The target is an MxaD family protein from Pseudomonadota, possibly a single domain of it, with this sequence: MFNIYIEQMIARPIEEVFELLADHGAYSTFRGIKRSKLLEQGQSEKNGLGALRYLDLGIVNFDERITCFERPHRLDYKIERSAPLPFNHQLGSIKLEDADGHTKVTWVSKGTITIPLLGKLYFDKKFQTQGEKGFSSLLKQIERAESQ

The starting design is a 93-residue minibinder: MRRRRRLSRAERREMYRRLSRELRRLLRRLRRVRRRTRSPRKRREAAILIAMAKFAQFQAREQEEDDGDDEEFEELEQLAREIQRRKRRLESS

Computed backbone of the complex, before any changes:
């Protein structure tokens, strides 16, 4: 029962922010992501709806399906596979709003880590706090990213 | 072990440092258990325990640097003991 939620202003145009968030295969260029790969292309475009991305964070790795792709405002995803920790993921959602040439990002991720051990609540709590820090760090790196 | 008085900043830092070292040793033993186990079920459980111990070690190091509190230490210590209990069951079954 983690419920990750951040709101963050990015001093960067909305289209640039969206394209960096949508570049699934390049996530490993950000600190905190050890490896990234596009496993399956999307239905209409490579990184769009139906794409499947692999992200390795070190202690866990995920296959995430893109479930909503509305350039430049919305990118939703869902964990379909996780290792070694078992996740029951409900929703990942990234919403972008233009704010006078800057970008307001609202990033939500909800789920539970389905482990049978004492301390399950501890892990959900800590994953929530570490996830919020990780999302914030990734957005700051996007803000400072070199223009392509 | 129960602590009844508030710890100084230096005492807390040293306790977290010890816990981090214990978790590193636990990680080495868990990796050995995983390597030696042929059962797919036991290998999956060992992998989960390794991930939990890595996370706990990361938290202990962060608390050492950020002047962690006594409640976080007790939570991590309890988690480490649970991981050790589960490791022992894997070794004996």
């Amino acid at each position: 029962m983690f419920n990750i939620y951040i709101e963050q202003m990015i001093a960067r145009p909305i289209e640039e922010v969206f394209e960096l968030l949508a570049d699934h295969g390049a996530y490993s260029t950000f600190r905190g992501i050890k490896r990234s790969k596009l496993l399956e292309q999307g239905q209409s475009e490579k990184n769009g709806l139906g794409a499947l991305r692999y992200l390795d964070l070190g202690i866990v790795n995920f296959d995430e399906r893109i479930t909503c792709f509305e350039r430049p405002h919305r990118l939703d995803y869902k964990i379909e596979r996780s290792a070694p920790l078992p996740f029951n993921h409900q929703l990942g959602s990234i919403k972008l709003e233009d704010a006078d040439g800057h970008t307001k990002v609202t990033w939500v991720s909800k789920g539970t880590i389905t482990i049978p051990l004492l301390g399950k609540l501890y892990f959900d709590k800590k994953f929530q706090t570490q996830g919020e820090k990780g999302f914030s760090s990734l957005l700051k790196q996007i803000e400072r990213a070199e223009s392509q | 072990m129960r602590r009844r008085r508030r710890l100084s900043r230096a005492e807390r830092r040293e306790m977290y440092r010890r816990l981090s070292r214990e978790l590193r040793r636990l990680l080495r033993r868990l990796r050995r258990v995983r390597r030696r186990t042929r059962s797919p079920r036991k290998r999956r459980e060992a992998a989960i325990l390794i991930a939990m111990a890595k996370f706990a070690q990361f938290q202990a190091r962060e608390q050492e640097e950020d002047d962690g509190d006594d409640e976080e230490f007790e939570e991590l210590e309890q988690l480490a003991r649970e991981i050790q209990r589960r490791k022992r069951r894997l070794e004996s079954s």

It meets the target with its second and third helices. On the second, Ile48, Ala51, Met52, Lys54 and Phe55 cover a patch that includes the target's Ile59, Pro84, Leu85, Pro86, Ile115 and Phe123. On the third, Glu75, Leu76 and Leu79 gather around target Tyr122, while Glu72 forms a salt bridge with target Lys126.

All structures and binding effects here come from computation, not experiment. Each candidate is compared with the parent sequence, the best design up to that point. Mutated residues are always the binder's, and the residues they touch are the target's.

What happens on changing isoleucine 48 to leucine, leucine 79 to valine and glutamate 82 to glutamine? Ile48 rests on Pro86, Leu79 on Tyr122 and Phe123, and Glu82 grazes Leu117 and Leu118. The candidate comes out ahead in the prediction and becomes the parent sequence. Leu48 also reaches Ile115, Val79 keeps both aromatic partners, and Gln82 settles against Leu118. Removing a charge beside a leucine may help, but the mutations share the credit.

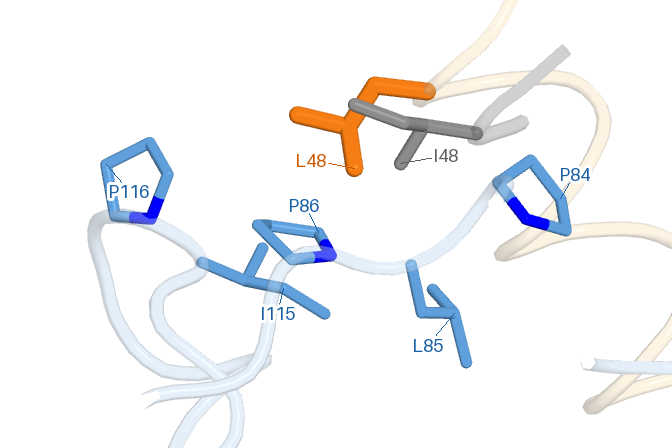
Isoleucine 48 to leucine near target Pro86 and Ile115, with the old side chain gray, the new one orange and target residues blue. These views use one predicted model apiece and draw its polar contacts as dashes; the discussion ignores those that don't recur across predictions.

How about leucine 48 to valine, leucine 76 to phenylalanine and arginine 86 to proline? Leu48 touches Pro86 and Ile115, Leu76 touches Tyr122, and Arg86 brushes Pro116. Computed binding goes down sharply, and no reliable complex emerges. Valine may be too short and proline may disrupt the helix, though neither is tested alone.

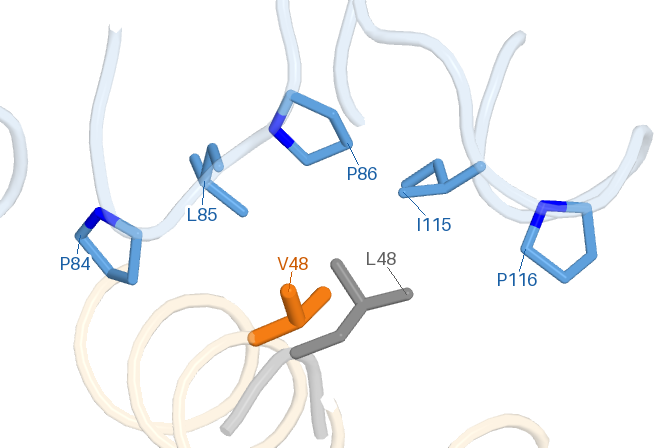
Leucine 48 to valine, beside target Leu85, Pro86 and Ile115.

What if leucine 48 to valine comes with glutamate 72 to arginine and glutamine 82 to asparagine? Besides the Leu48 contacts, this involves Glu72's bonds to Tyr122 and Lys126 and Gln82's contact with Leu118. The predicted loss is large, with the binder's placement uncertain. Arginine could repel Lys126, and both shortened side chains could fall short of their partners.

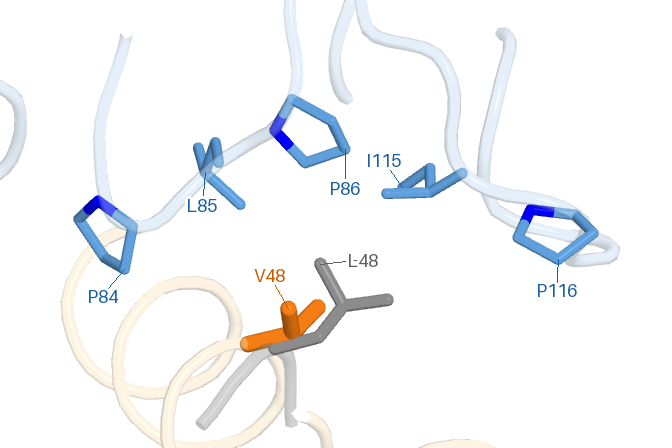
Leucine 48 to valine, with the target's Pro84 to Pro86 loop and Ile115.

What follows from alanine 51 to leucine, phenylalanine 55 to aspartate and glutamine 82 to valine? Ala51 sits against Pro84 and Leu85, Phe55 against Ile59, Phe123 and Lys126, and Gln82 against Leu118. This is a poorer predicted binder, and it shifts on the target. Leu51 meets Pro84 and Phe123, Asp55 hydrogen-bonds to Tyr122, and Val82 loses touch. A charge in a nonpolar patch and extra bulk at 51 are both plausible causes.

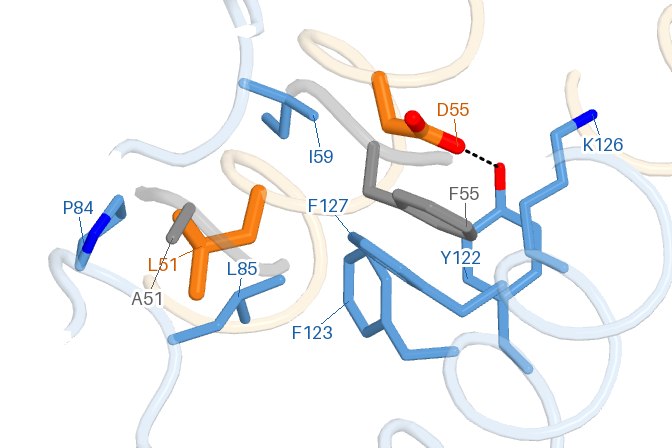
Phenylalanine 55 to aspartate and alanine 51 to leucine, near target Ile59, Pro84, Tyr122 and Phe123.

What do glutamate 62 to valine, glutamate 72 to lysine and glutamine 82 to asparagine do? Glu62 skims Gln130, Glu72 bonds to Tyr122 and Lys126, and Gln82 leans on Leu118. The candidate falls far behind in the prediction, with no dependable docking. A positive charge facing Lys126 is again suspect, but both such candidates also carry Asn82.

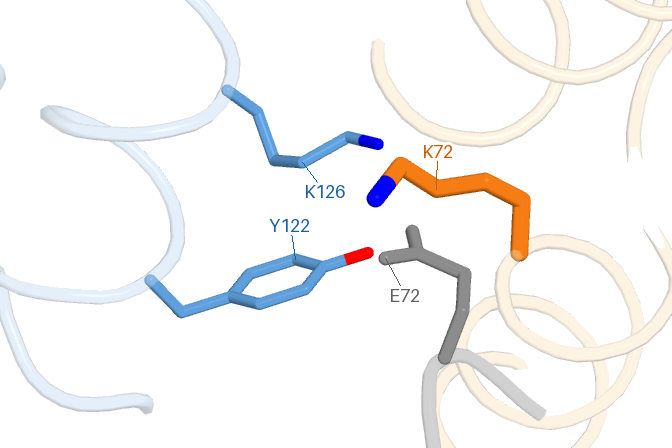
Glutamate 72 to lysine, facing target Tyr122 and Lys126.

What about alanine 47 to valine, methionine 52 to arginine and phenylalanine 58 to alanine? Ala47 has no regular partner, Met52 lies against Ile115 and Phe123, and Phe58 just reaches Gln130. The set is predicted to be strongly deleterious, and the complex cannot be placed with confidence. Burying arginine among nonpolar residues is a likely contributor.

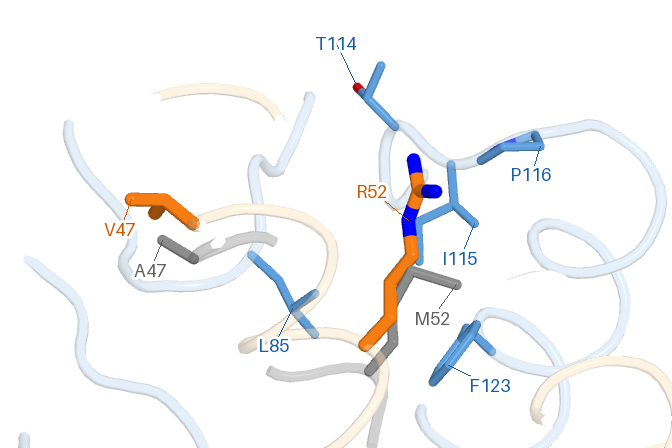
Methionine 52 to arginine and alanine 47 to valine, near target Leu85, Ile115 and Phe123.

How does the binder respond to serine 20 to glutamine and phenylalanine 55 to isoleucine? Ser20, on the first helix, makes no lasting contact, while Phe55 touches Ile59, Phe123 and Lys126. The pair is predicted to be neutral, so the parent sequence stays. Gln20 remains off the interface, and Ile55 keeps Ile59 and Phe123. An aromatic ring seems unnecessary here.

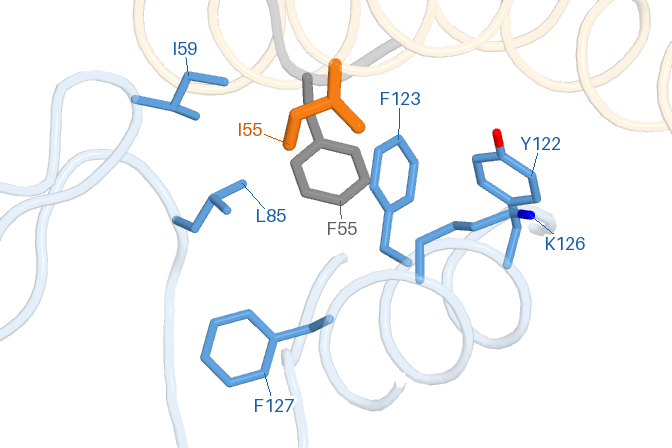
Phenylalanine 55 to isoleucine, among target Ile59, Phe123 and Lys126.

What is the effect of glutamate 62 to aspartate? Glu62 has only a faint contact with Gln130. Computed binding is about unchanged, and the mutation is not kept. Asp62 hydrogen-bonds to Gln130, but a bond at the interface's edge may do little more than replace one with water.

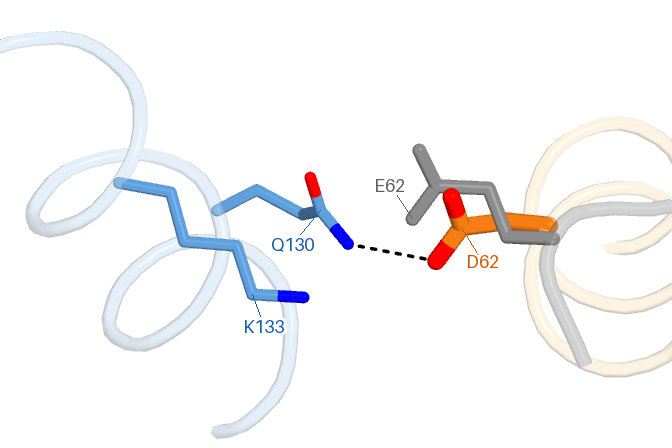
Glutamate 62 to aspartate, near target Gln130 and Lys133.

What if phenylalanine 55 to isoleucine is paired with glutamine 59 to aspartate? Phe55 contacts target Ile59, Phe123 and Lys126, and the binder's Gln59 also rests on Lys126. The result is a large predicted gain and a new parent sequence. Asp59 forms a salt bridge with Lys126 and a hydrogen bond with Tyr122, while Ile55 holds Ile59 and Phe123. Since Ile55 looks neutral in the earlier pairing, the aspartate probably drives the gain, though it may need the room Ile55 leaves.

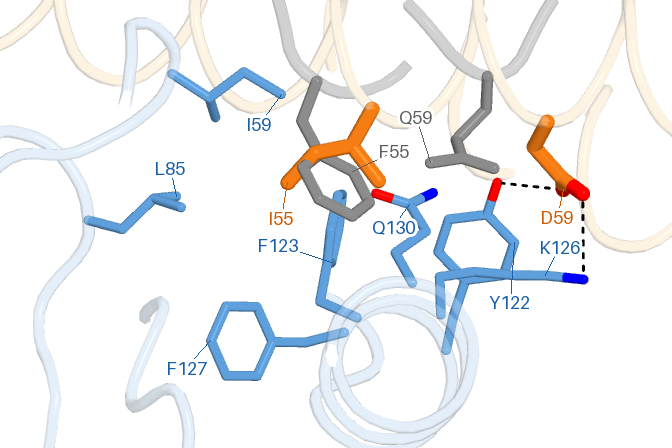
Phenylalanine 55 to isoleucine and glutamine 59 to aspartate, near target Ile59, Tyr122, Phe123 and Lys126.

What does valine 79 to leucine, the starting residue, do on its own? Val79 sits against Tyr122 and Phe123. Computed binding goes down. Leu79 keeps both and adds Leu118, but the binder's Arg86 loses a hydrogen bond to the backbone of target Pro116. The larger side chain may nudge the third helix out of place.

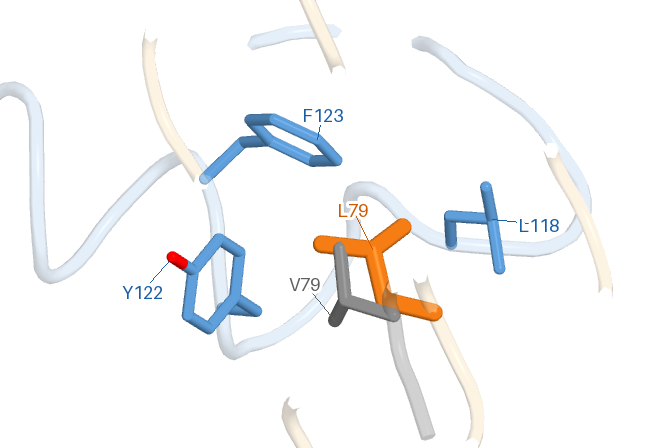
Valine 79 to leucine, beside target Leu118, Tyr122 and Phe123.

How do phenylalanine 58 to leucine, aspartate 59 to methionine and glutamine 82 to valine fare? Phe58 touches Gln130, Asp59 bonds to Tyr122 and Lys126, and Gln82 touches Leu118. The candidate is a much poorer predicted binder. Leu58 only grazes target Ile59, and Val82 stays on Leu118. Met59 still lies against Tyr122 and Lys126 but makes neither polar bond, probably the main cost.

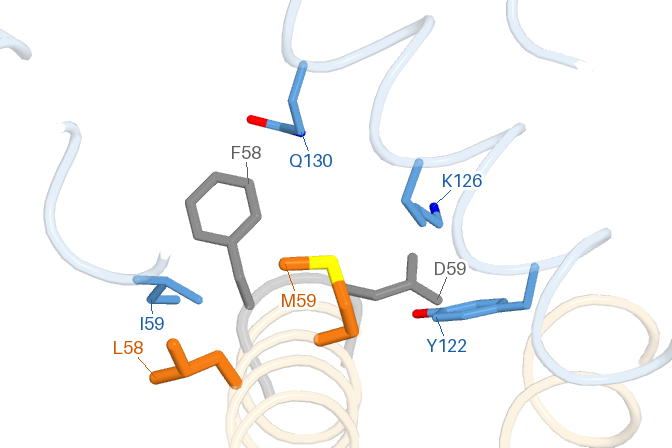
Aspartate 59 to methionine and phenylalanine 58 to leucine, near target Ile59, Tyr122, Lys126 and Gln130.

And alanine 51 to leucine with isoleucine 55 to phenylalanine? Ala51 touches Pro84 and Leu85, and Ile55 touches Ile59 and Phe123. Together they bring a large predicted loss. Leu51 keeps the same partners and Phe55 adds Val60 and Leu85, yet the binder's Ala47, Leu48 and Lys54 each give up a contact. Two bulky residues a turn apart may prop the helix away.

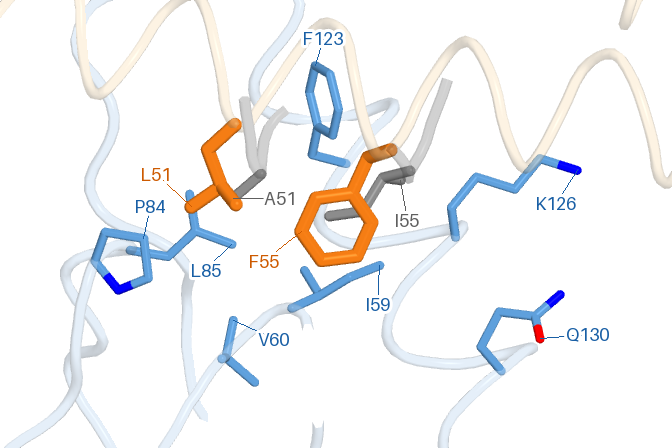
Isoleucine 55 to phenylalanine and alanine 51 to leucine, near target Ile59, Val60, Leu85 and Phe123.

Where does glutamate 62 to alanine lead? In the current parent sequence, Glu62 forms a salt bridge with Lys133. The prediction comes out about level, and the glutamate stays. Ala62 makes no stable contact, which suggests that this peripheral bridge contributes little.

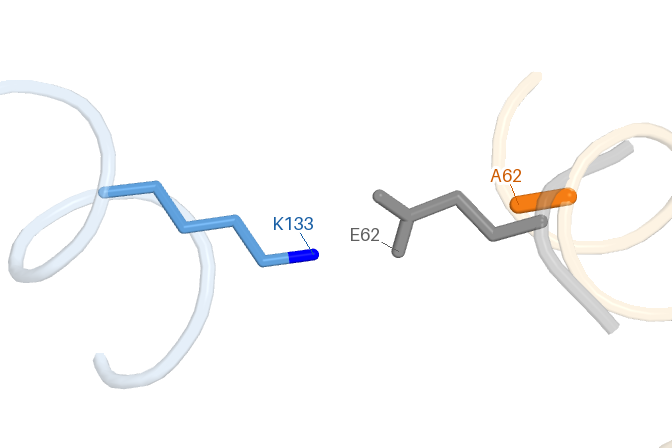
Glutamate 62 to alanine, opposite target Lys133.

What comes of aspartate 59 to proline and glutamate 62 to arginine? Asp59 engages Tyr122 and Lys126, and Glu62 pairs with Lys133. Computed binding drops steeply. Pro59 hardly reaches the aspartate's partners, and Arg62 finds none. Proline removes the charge and may bend the helix, while arginine could add repulsion from Lys133.

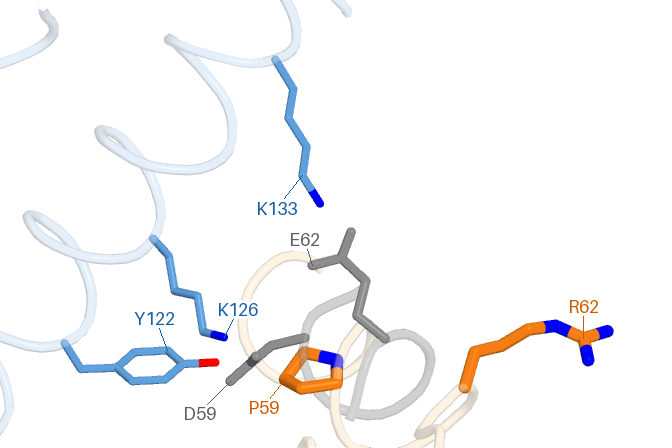
Aspartate 59 to proline and glutamate 62 to arginine, near target Tyr122, Lys126 and Lys133.

How about glutamine 78 to phenylalanine? Gln78, on the third helix, has no consistent contact with the target. The mutation is predicted to be beneficial and joins the parent sequence. Phe78 lies against Leu117, Leu118 and Leu121. Covering this leucine cluster probably outweighs the contacts that the binder's Ala47, Ala51 and Phe58 lose.

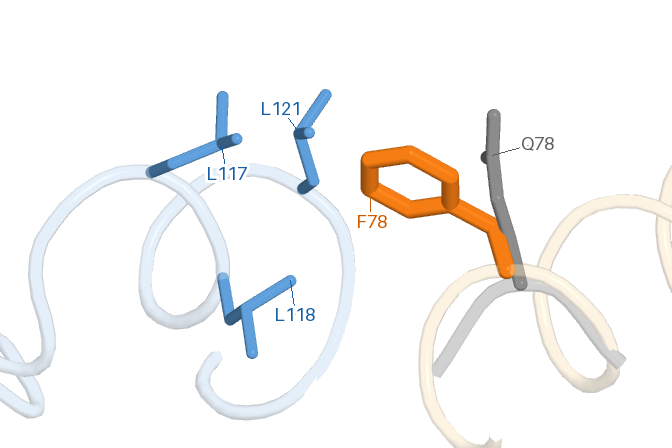
Glutamine 78 to phenylalanine, beside target Leu117, Leu118 and Leu121.

What happens with alanine 51 to valine, phenylalanine 58 to tryptophan and glutamine 82 to leucine? Ala51 now touches Ile59 and Leu85, Phe58 brushes Gln130, and Gln82 touches Leu118. This candidate ends up far behind in the prediction. Val51 adds Pro84, Trp58 meets Ile59, and Leu82 moves to Leu117, which the binder's Phe78 loses. The added bulk may displace useful packing, though no single cause is isolated.

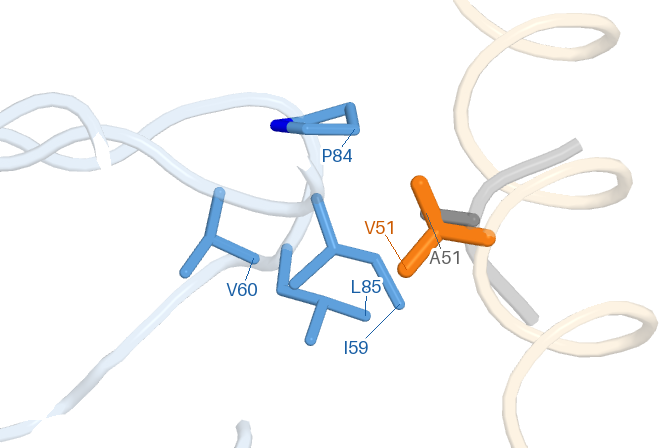
Alanine 51 to valine, among target Ile59, Val60, Pro84 and Leu85.

What do arginine 13 to alanine and lysine 54 to glutamine change? Arg13 is off the interface, and Lys54 leans on target Ile59. Predicted binding holds roughly steady, and neither is adopted. Ala13 stays clear of the target and Gln54 still touches Ile59, so that contact probably needs no charge.

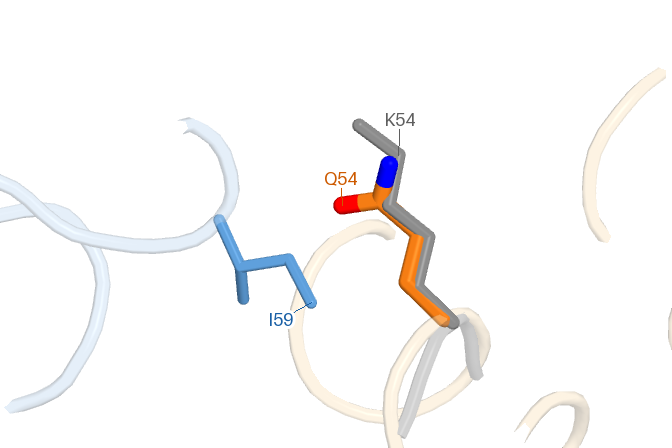
Lysine 54 to glutamine, next to target Ile59.

What results from alanine 47 to lysine, methionine 52 to valine and glutamine 82 to tyrosine? Ala47 skims Pro84, Met52 spans Ile115 and Phe123, and Gln82 rests on Leu118. The predicted loss is severe. Lys47 still only skims Pro84, and Val52 loses Ile115. Tyr82 spreads across Ile115, Leu117 and Leu118 and hydrogen-bonds to the Pro116 backbone, but the binder's Asp59 packs less against Tyr122. The tyrosine's contacts apparently cannot offset the losses, and may even cause some.

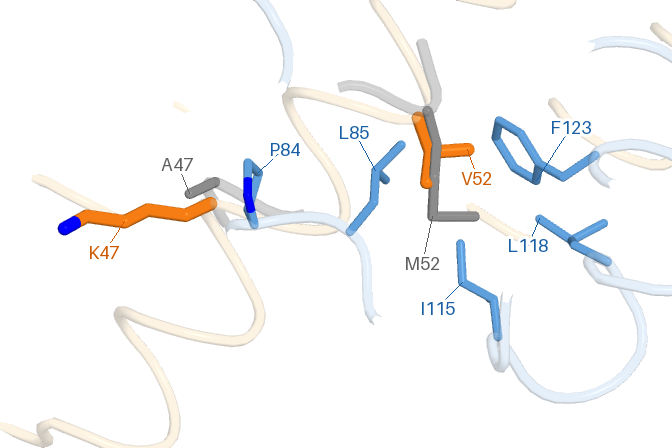
Methionine 52 to valine and alanine 47 to lysine, near target Pro84, Ile115 and Phe123.

The best design overall carries Leu48, Ile55, Asp59, Phe78, Val79 and Gln82. It is a far better predicted binder than the start, with a confidently modelled interface: MRRRRRLSRAERREMYRRLSRELRRLLRRLRRVRRRTRSPRKRREAALLIAMAKIAQFDAREQEEDDGDDEEFEELEFVARQIQRRKRRLESS

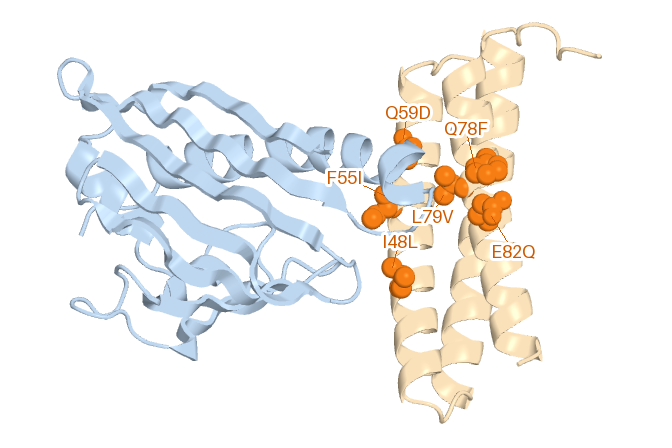
The final complex, with the target pale blue, the binder pale orange and side chains that differ from the start as orange spheres.

For this target, the predictions favor closely fitted nonpolar packing around a well-placed negative charge. On the binder's second helix, Leu48 and Met52 cover target Ile115, while a small Ala51 and a medium-sized Ile55 fit against target Ile59 and Leu85. The binder's position 59 is best served by aspartate, bonding to target Tyr122 and Lys126. On the third helix, Phe78 covers the target's leucine cluster, Glu75 and Leu76 meet Tyr122, and position 79 prefers valine to leucine against Tyr122 and Phe123. Binder positions 54 and 62 tolerate modest changes.

On evidence mostly from combined mutations, the predictions disfavor more bulk at 51, shorter side chains at 48 and 52, charges at 52 and 55, positive residues at 72, replacements for Gln82, and proline in the contacting helices. Extra contacts alone do not assure a predicted gain, especially when they come at the expense of existing ones.